# Fitting a minibinder's β-sheet to a RelE toxin

Our starting design was a 92-residue minibinder that laid the face of a β-sheet against the addiction module toxin RelE from Acidobacteriota. Every structure and effect on binding here came from computer modelling, not from measurement.

The target: MPPPLKPVIWLGDSLRELKTFPAAVQDEMGFAIYLAQCRQKHVSAKPLKGLGAGVLEVVSDHRAGTFRAVYTVRFADRVYVLHAFQKKSETGVATPKADIDLIAQRLKQAAALNAQKG

The starting binder: ELVLSEIVRILFEDDEVLFEAELGDDYEIFIHIVRINETFLAARVLMRRKGSDGEPRIVGVVRIRGPLDEDNAFELAKEVLSRTSDKIREFR

Predicted structure:
């Protein structure tokens, strides 16, 4: 019997935000999250520094802008999607402070939820 | 080109299907297809040697165009096998 896919828990408005992205972006991010559910890593996923191990960011470049999704791989049995957002077309690869702060807040929520459910 | 030697079980749900089958005399193969959005499905292919106690290992993961329903599930599995055939051969 194959191992089950990790369930996905969408925190805050992350699912609603992702659904506003262009279809091609939603597709790429959905596949990245699916790979995490399989305990695999999307080729474009990179660790998000400053938040400990097991937090990944996938970046999807599109004509409409650059989109990002941040999710966890640190938990054995669940994937938590912490944030999905569009980075404005400005220079720099760093995630804006407001988005980092929200991600950190939701990472704490994910850890609490994960401890409750095992 | 790859042909399943025997389909042991097919489990169909609204958003997923699991094929459990045999590949040749020596391997079990699992093809798990899941709907990830309105247009696309994701599929993982897992294999293990028959008689093994271990969990099957992923040999390939692909994205394929939907829809997913009982009428096309077998054709989807054939497409998944076609796309992962090199990785299946390397596993063996």
């Amino acid at each position: 019997m194959p191992p089950p896919l990790k369930p996905v828990i969408w925190l805050g408005d992350s699912l609603r935000e992702l659904k506003t992205f262009p279809a091609a972006v939603q597709d790429e991010m959905g596949f990245a999250i699916y790979l995490a559910q399989c305990r695999q890593k999307h080729v474009s996923a990179k660790p998000l520094k400053g938040l400990g191990a097991g937090v990944l960011e996938v970046v999807s470049d599109h004509r409409a802008g650059t989109f990002r999704a941040v999710y966890t791989v640190r938990f054995a049995d669940r994937v938590y999607v912490l944030h999905a957002f569009q980075k404005k077309s400005e220079t720099g690869v760093a995630t804006p402070k407001a988005d980092i702060d929200l991600i950190a807040q939701r990472l704490k929520q994910a850890a609490a939820l994960n401890a409750q459910k095992g | 080109e790859l042909v399943l030697s025997e389909i042991v079980r097919i489990l169909f749900e609204d958003d997923e299907v699991l094929f459990e089958a045999e590949l040749g005399d020596d391997y079990e193969i699992f093809i798990h297809i899941v709907r990830i959005n309105e247009t696309f499905l994701a599929a993982r292919v897992l294999m293990r040697r028959k008689g093994s106690d271990g969990e099957p290992r992923i040999v390939g993961v692909v994205r394929i165009r939907g829809p997913l329903d009982e009428d096309n599930a077998f054709e989807l599995a054939k497409e998944v096998l076609s796309r992962t055939s090199d990785k299946i051969r390397e596993f063996r």

The binder's third, fourth and fifth strands covered a target helix bearing Asp27, Phe31, Tyr34, Leu35 and Cys38. Next to that, its first two strands, a loop and parts of the third and fourth strands met the target's N-terminal segment, from Met1 to Leu5. Each variant was built on the best design so far, the working design, and compared with it.

## The sheet against the target helix

We began with R63I. The binder's Arg63, on the fifth strand, lay against the target's Phe31 and hydrogen-bonded to the backbone of Asp27. With R63I in place, predicted binding was far weaker than for the starting design. The binder could no longer be positioned reliably. Isoleucine probably lacked the reach of arginine, and its side chain cannot donate a hydrogen bond.

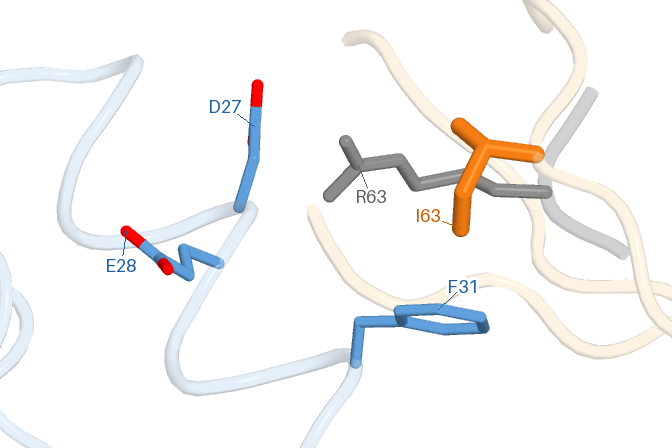
R63I beside the target's Asp27, Glu28 and Phe31, with the old side chain in gray, the new one in orange and target residues in blue. These views use one predicted model apiece and draw its polar contacts as dashes; the description keeps to bonds found in a majority of the models.

Next came A42I, on the fourth strand, where the binder's alanine touched the target's Phe31 and Tyr34. A42I left the modelled hold on the target much looser, with no dependable placement of the binder. There may simply have been no room for a branched side chain beneath those two rings.

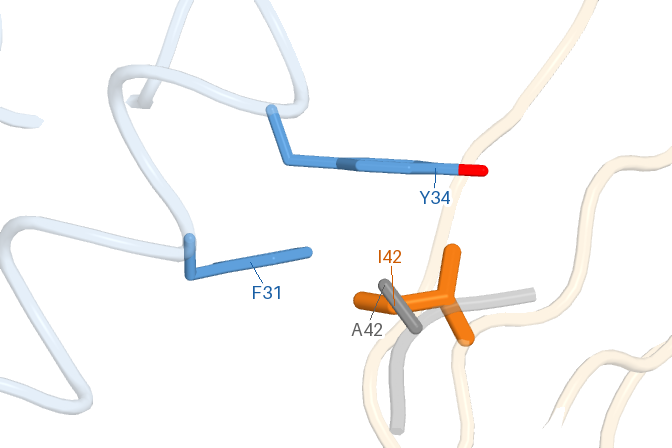
A42I with the target's Phe31 and Tyr34.

A42G removed that same alanine's methyl group from between the sheet and the rings. In this binder, A42G greatly boosted predicted binding, and it joined the working design. Glycine itself only grazed the target's Tyr34, but the binder's Val34 gained contact with Leu5 and its Ile36 with Gly30. The backbone hydrogen bond to Tyr34 moved from the binder's Arg44 to Ala43, while its Pro56 let go of Pro3. Taken with the isoleucine result, this suggested that less bulk let the sheet settle more snugly onto the helix.

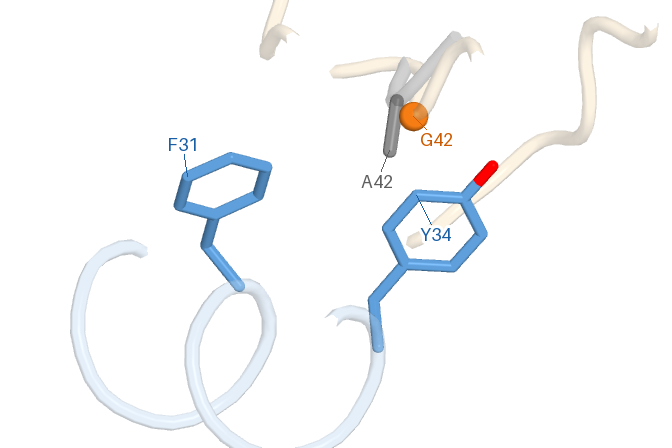
A42G with the target's Phe31 and Tyr34.

V61I lengthened a fifth-strand binder valine that touched the target's Phe31, Tyr34, Leu35 and Cys38. When modelled, it appeared to leave binding essentially unaffected, so valine stayed. Isoleucine kept those partners and added Gln40, but the binder's Val34 lost Tyr34 and its Arg44 lost Cys38. The gain and the losses may have cancelled.

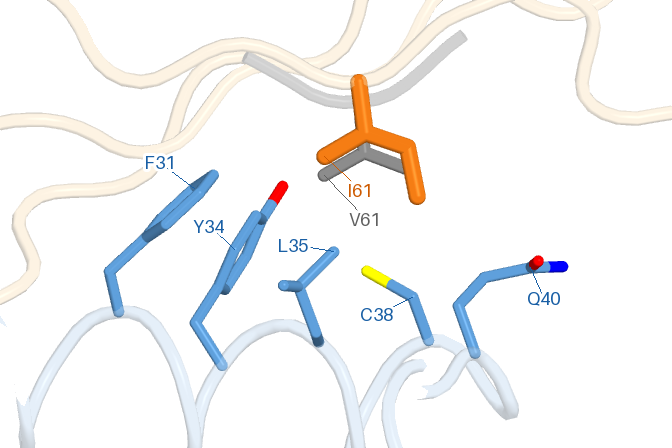
V61I among the target's Phe31, Tyr34, Leu35, Cys38 and Gln40.

## Around the target's N-terminus

F30M replaced a third-strand binder phenylalanine that rested on the target's Pro2. With methionine swapped in, the design ended up a weaker binder in the prediction. Methionine still reached Pro2, but the binder's Pro56 lost that residue and its Ile58 lost Gln40. Aromatic rings stack well on proline, and a flexible chain probably made a poorer platform.

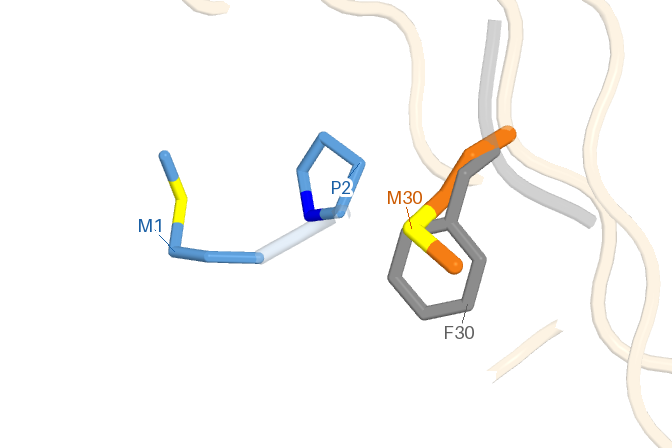
F30M beside the target's Met1 and Pro2.

R44Y changed a fourth-strand binder arginine that hydrogen-bonded to the backbone of the target's Pro3 and lay along Leu5 and Cys38. The computed call was far worse, and no convincing bound arrangement emerged. Arginine can thread between nonpolar groups and still present a polar tip, which a rigid tyrosine ring presumably could not do here.

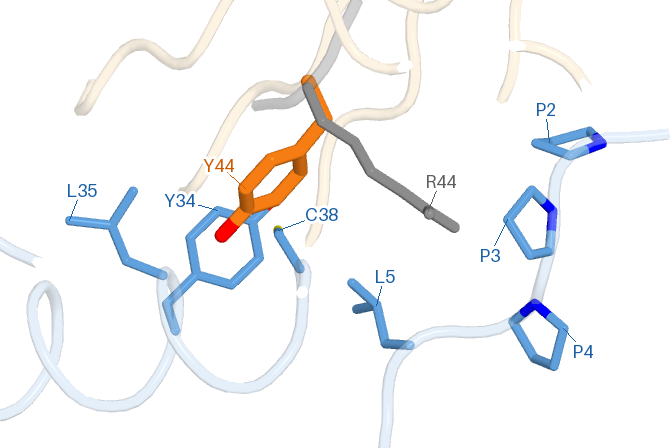
R44Y, laid onto the earlier design's pose, with the target's Pro2, Pro3, Pro4, Leu5, Tyr34, Leu35 and Cys38.

## The fifth strand and the loop before it

V62A trimmed a binder valine that only brushed the target's Phe31. With V62A in place, predicted binding was stronger, and the working design now carried A42G/V62A. Alanine hardly touched Phe31 either. Elsewhere, the binder's Arg44 regained its backbone hydrogen bond to Tyr34, while its Val61 came away from Phe31 and Tyr34. The benefit was probably indirect, with the smaller side chain changing how the sheet sat.

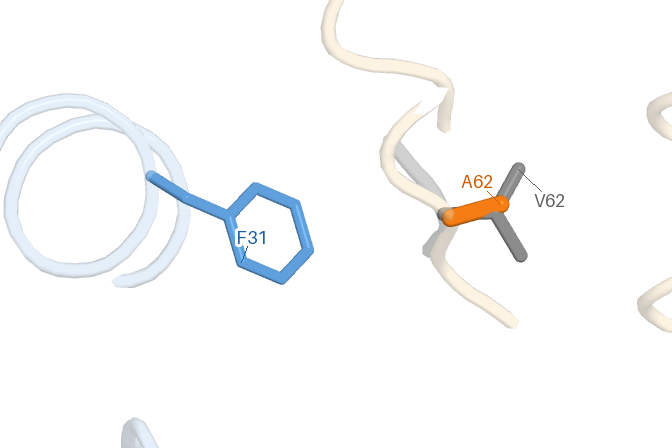
V62A near the target's Phe31.

P56V altered the binder's loop, where proline touched the target's Met1 and Pro2. It left the predicted grip on the target much looser. Valine kept Pro2 and lost Met1, and nothing else took up that contact. Valine's branching next to the backbone may also have suited the loop poorly, though the contacts alone did not explain so large a drop.

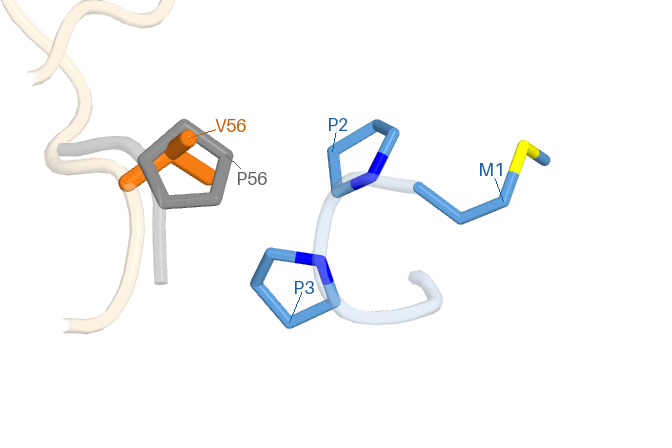
P56V beside the target's Met1, Pro2 and Pro3.

A62L enlarged the binder's new alanine, which lay just at the edge of the target's Phe31. In this binder, A62L reduced computed binding. Leucine made hardly any contact itself, and the earlier rearrangement reversed: the binder's Val61 returned to Phe31 and Tyr34, and its Arg44 lost the backbone bond to Tyr34. Both valine and leucine thus seemed to hold the sheet in a less favorable position than alanine did.

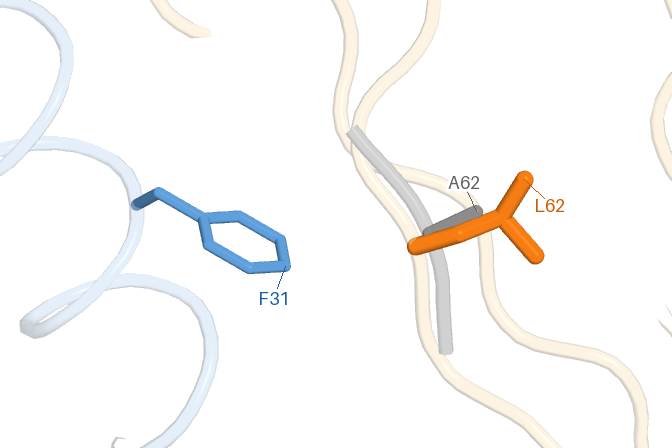
A62L near the target's Phe31.

P56L returned to the binder's loop proline and its contacts with the target's Met1 and Pro2. In the model it appeared to leave binding about where it was, and proline was retained. Like valine, leucine kept only Pro2, but this time the binder's Phe30 picked up Met1. That compensation, or leucine's branching farther from the backbone, might explain why the two replacements differed.

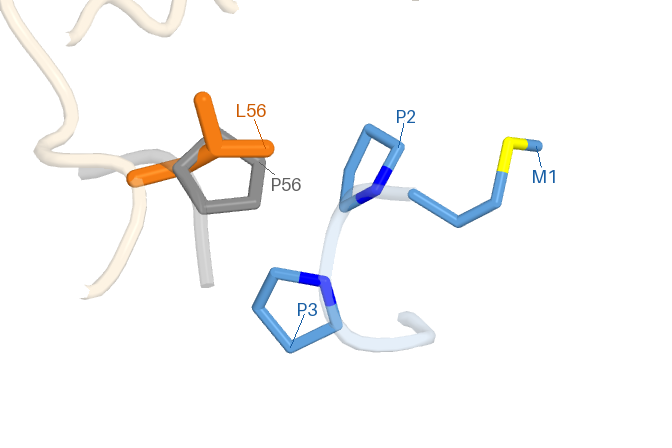
P56L beside the target's Met1, Pro2 and Pro3.

R63V revisited the binder arginine that touched the target's Phe31 and the backbone of Asp27. Swapping in valine gave a far weaker predicted binder, again without a trustworthy placement. Two short, branched, nonpolar residues had now behaved alike, suggesting that this position needed length, polarity or both.

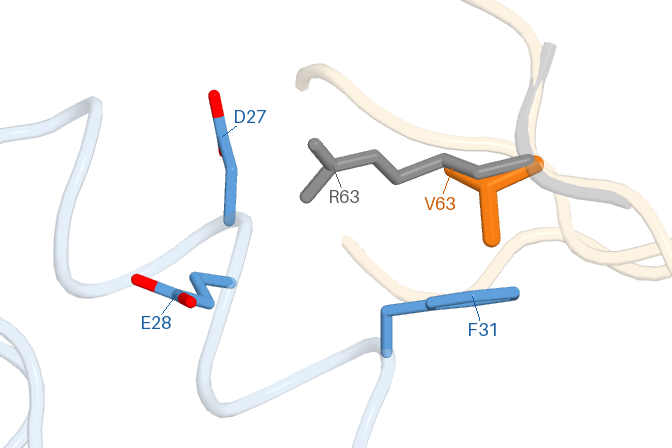
R63V, laid onto the earlier design's pose, with the target's Asp27, Glu28 and Phe31.

## Near the target's Asp27

N37R replaced a third-strand binder asparagine that hydrogen-bonded to the target's Asp27. The computed call was better, and the working design became N37R/A42G/V62A. Arginine formed a salt bridge with Asp27 and lay along Ala23 and Gln26. The binder's Arg65 also paired with Asp27 and its Phe40 reached Phe31, although its Arg63 gave up the bond to the Asp27 backbone. A long, positive side chain likely suited this spot because it could both cover the helix surface and complement the acid.

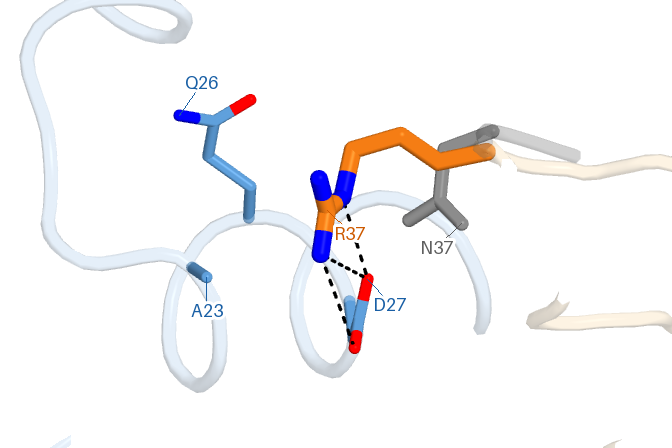
N37R with the target's Ala23, Gln26 and Asp27.

## Across the face of the sheet

E20D shortened a second-strand binder glutamate that scarcely reached the target's Met1. With E20D in place, predicted binding was about the same, and it was not adopted. Aspartate made no lasting contact with the target, so this peripheral position probably contributed little with either acid.

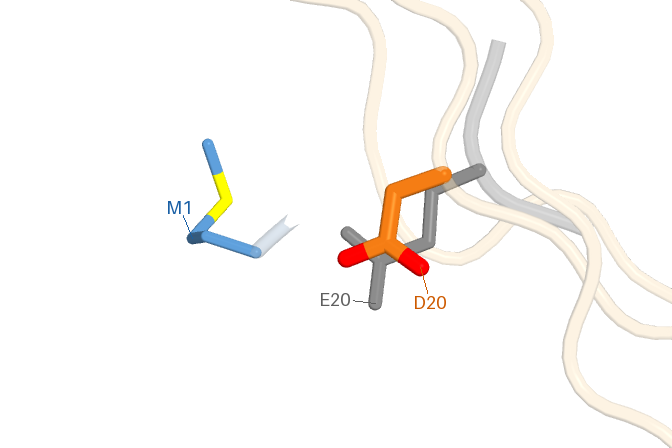
E20D near the target's Met1.

V61I was then tried in the updated working design, where the binder's valine touched only the target's Leu35. It left the modelled hold much as it was, and valine again stayed. Isoleucine added Phe31, Cys38 and Gln40, while the binder's Arg44 lost Cys38 and its Ile58 lost Gln40. The larger residue seemed mostly to take over its neighbors' contacts.

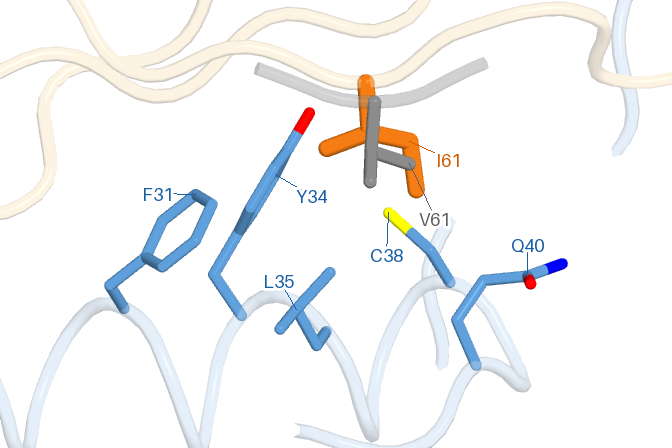
V61I in the updated design, among the target's Phe31, Tyr34, Leu35, Cys38 and Gln40.

I36W changed a third-strand binder isoleucine nestled against the target's Gly30, Phe31 and Tyr34. In this binder, I36W reduced predicted binding. Tryptophan kept Gly30 and Tyr34, traded Phe31 for Trp10 and Ile33, and hydrogen-bonded to the target's Gln37. However, the binder's Arg37 left Ala23, Gln26 and Asp27, ending up against Leu15 and close to the like-charged Lys19. The big ring's new contacts probably could not repay the displacement of that arginine.

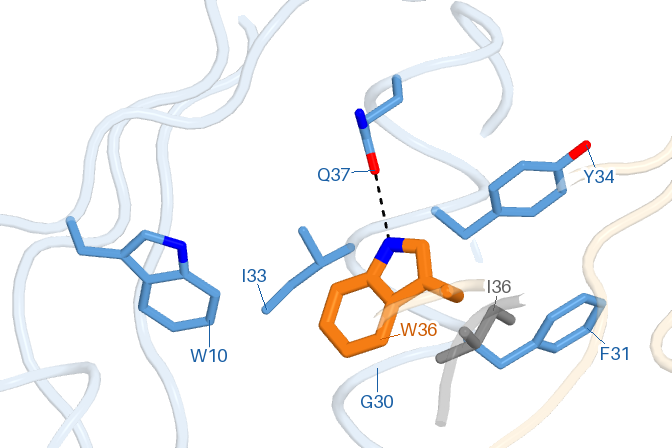
I36W with the target's Trp10, Gly30, Phe31, Ile33, Tyr34 and Gln37.

R37I replaced that binder arginine, which touched the target's Ala23 and Gln26 and paired with Asp27. When modelled, it appeared to impair binding severely. Isoleucine sat against Leu18 and Lys19 instead. The binder's Phe40 moved to Ala23 and Gln26, both it and Ile36 lost Phe31, and its Arg44 lost Cys38. Without a polar partner for Asp27 at this position, the binder seemed to slip.

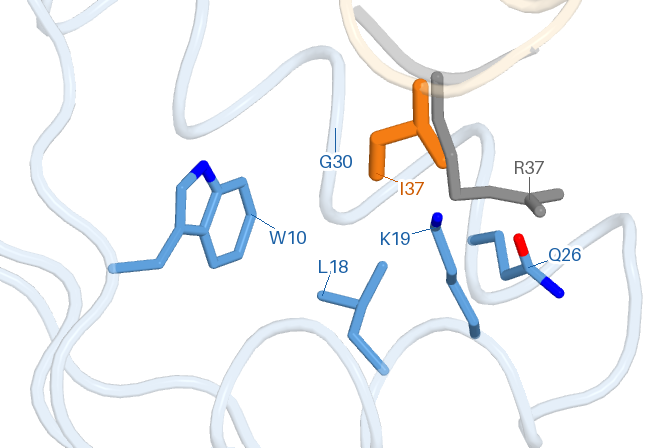
R37I, with the old binder laid onto the new pose, and the target's Trp10, Leu18, Lys19, Gln26 and Gly30.

R44Q shortened and neutralized the binder arginine that touched the target's Leu5 and Cys38, bonded to the Pro3 backbone, and bonded through its own backbone to Tyr34. With glutamine swapped in, the design was predicted to be a much weaker binder. The Tyr34 bond and Cys38 contact survived, but Pro3 and Leu5 were lost, and the binder's Glu55 also left Pro3. A new bond from the binder's Arg37 to the Ala23 backbone did not make up for this. Apparently neither glutamine nor tyrosine could tie the target's N-terminus to its helix as arginine did.

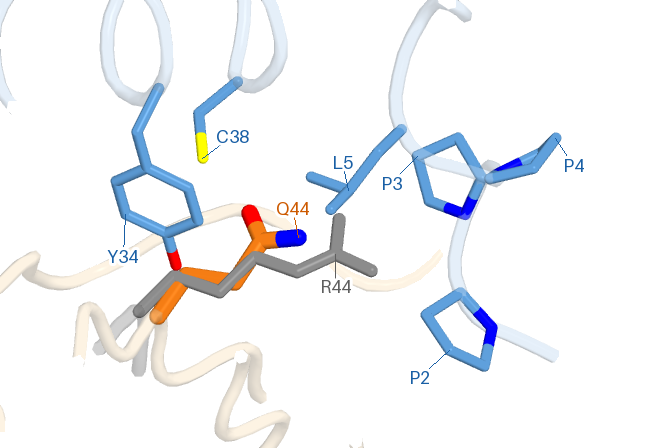
R44Q with the target's Pro2, Pro3, Pro4, Leu5, Tyr34 and Cys38.

R37M put a long, uncharged side chain in place of the binder arginine that met the target's Ala23, Gln26 and Asp27. The computed call was far worse. Methionine kept Gln26 and reached Leu18, but lost Ala23 and the salt bridge. Among other shifts, the binder's Phe40 left Phe31 and its Ile58 moved from Gln40 to Cys38. Length alone seemed insufficient, since both residues that had engaged Asp27 from here, asparagine and arginine, were polar.

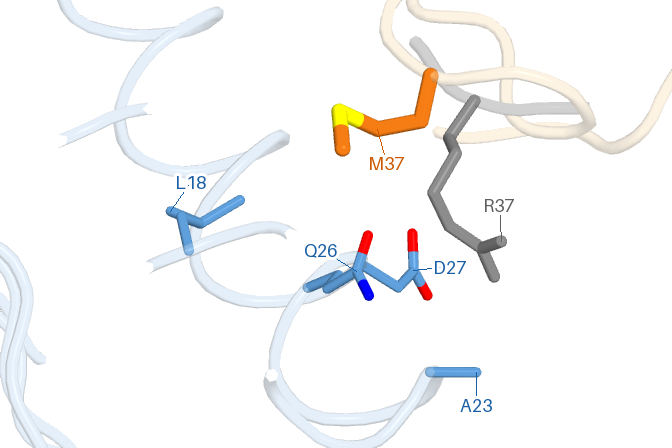
R37M with the target's Leu18, Ala23, Gln26 and Asp27.

## What this target wants

The best design overall carried N37R/A42G/V62A. It was predicted to bind far better than the starting design, with a confidently modelled interface.

The final binder: ELVLSEIVRILFEDDEVLFEAELGDDYEIFIHIVRIRETFLGARVLMRRKGSDGEPRIVGVARIRGPLDEDNAFELAKEVLSRTSDKIREFR

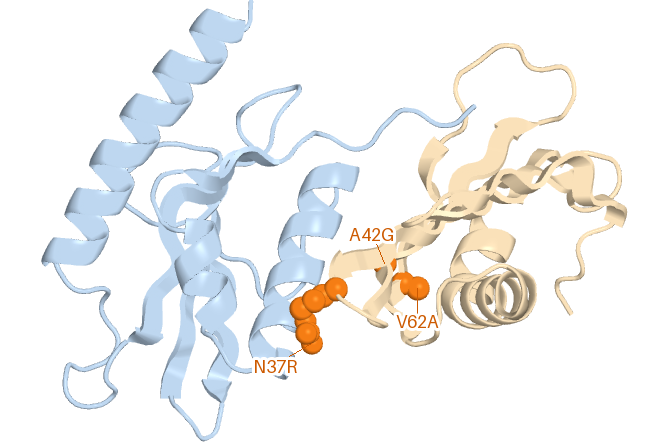
The whole final complex, with the target in pale blue, the binder in pale orange and side chains that differ from the start as orange spheres.

The predictions favored a sheet that left room for the target's Phe31 and Tyr34. That meant glycine at binder position 42, alanine at 62, and isoleucine rather than tryptophan at 36, with the binder's Val34 and Phe40 also touching the rings. At binder position 61, valine and isoleucine served equally well.

They also favored arginines around this nonpolar center. The binder's Arg37 paired with the target's Asp27, joined by Arg65, which was never varied. Its Arg44 linked the target's Pro3 backbone and Leu5 to the helix, and its Arg63 lay against Phe31. Every replacement of Arg37, Arg44 or Arg63 was predicted to be very costly.

At the target's N-terminus, the models preferred phenylalanine to methionine at binder position 30, and proline or leucine to valine at 56. Overall, they argued against adding bulk at binder positions 36, 42 and 62, against trading those arginines for uncharged residues, and against extra contacts that came at a neighbor's expense.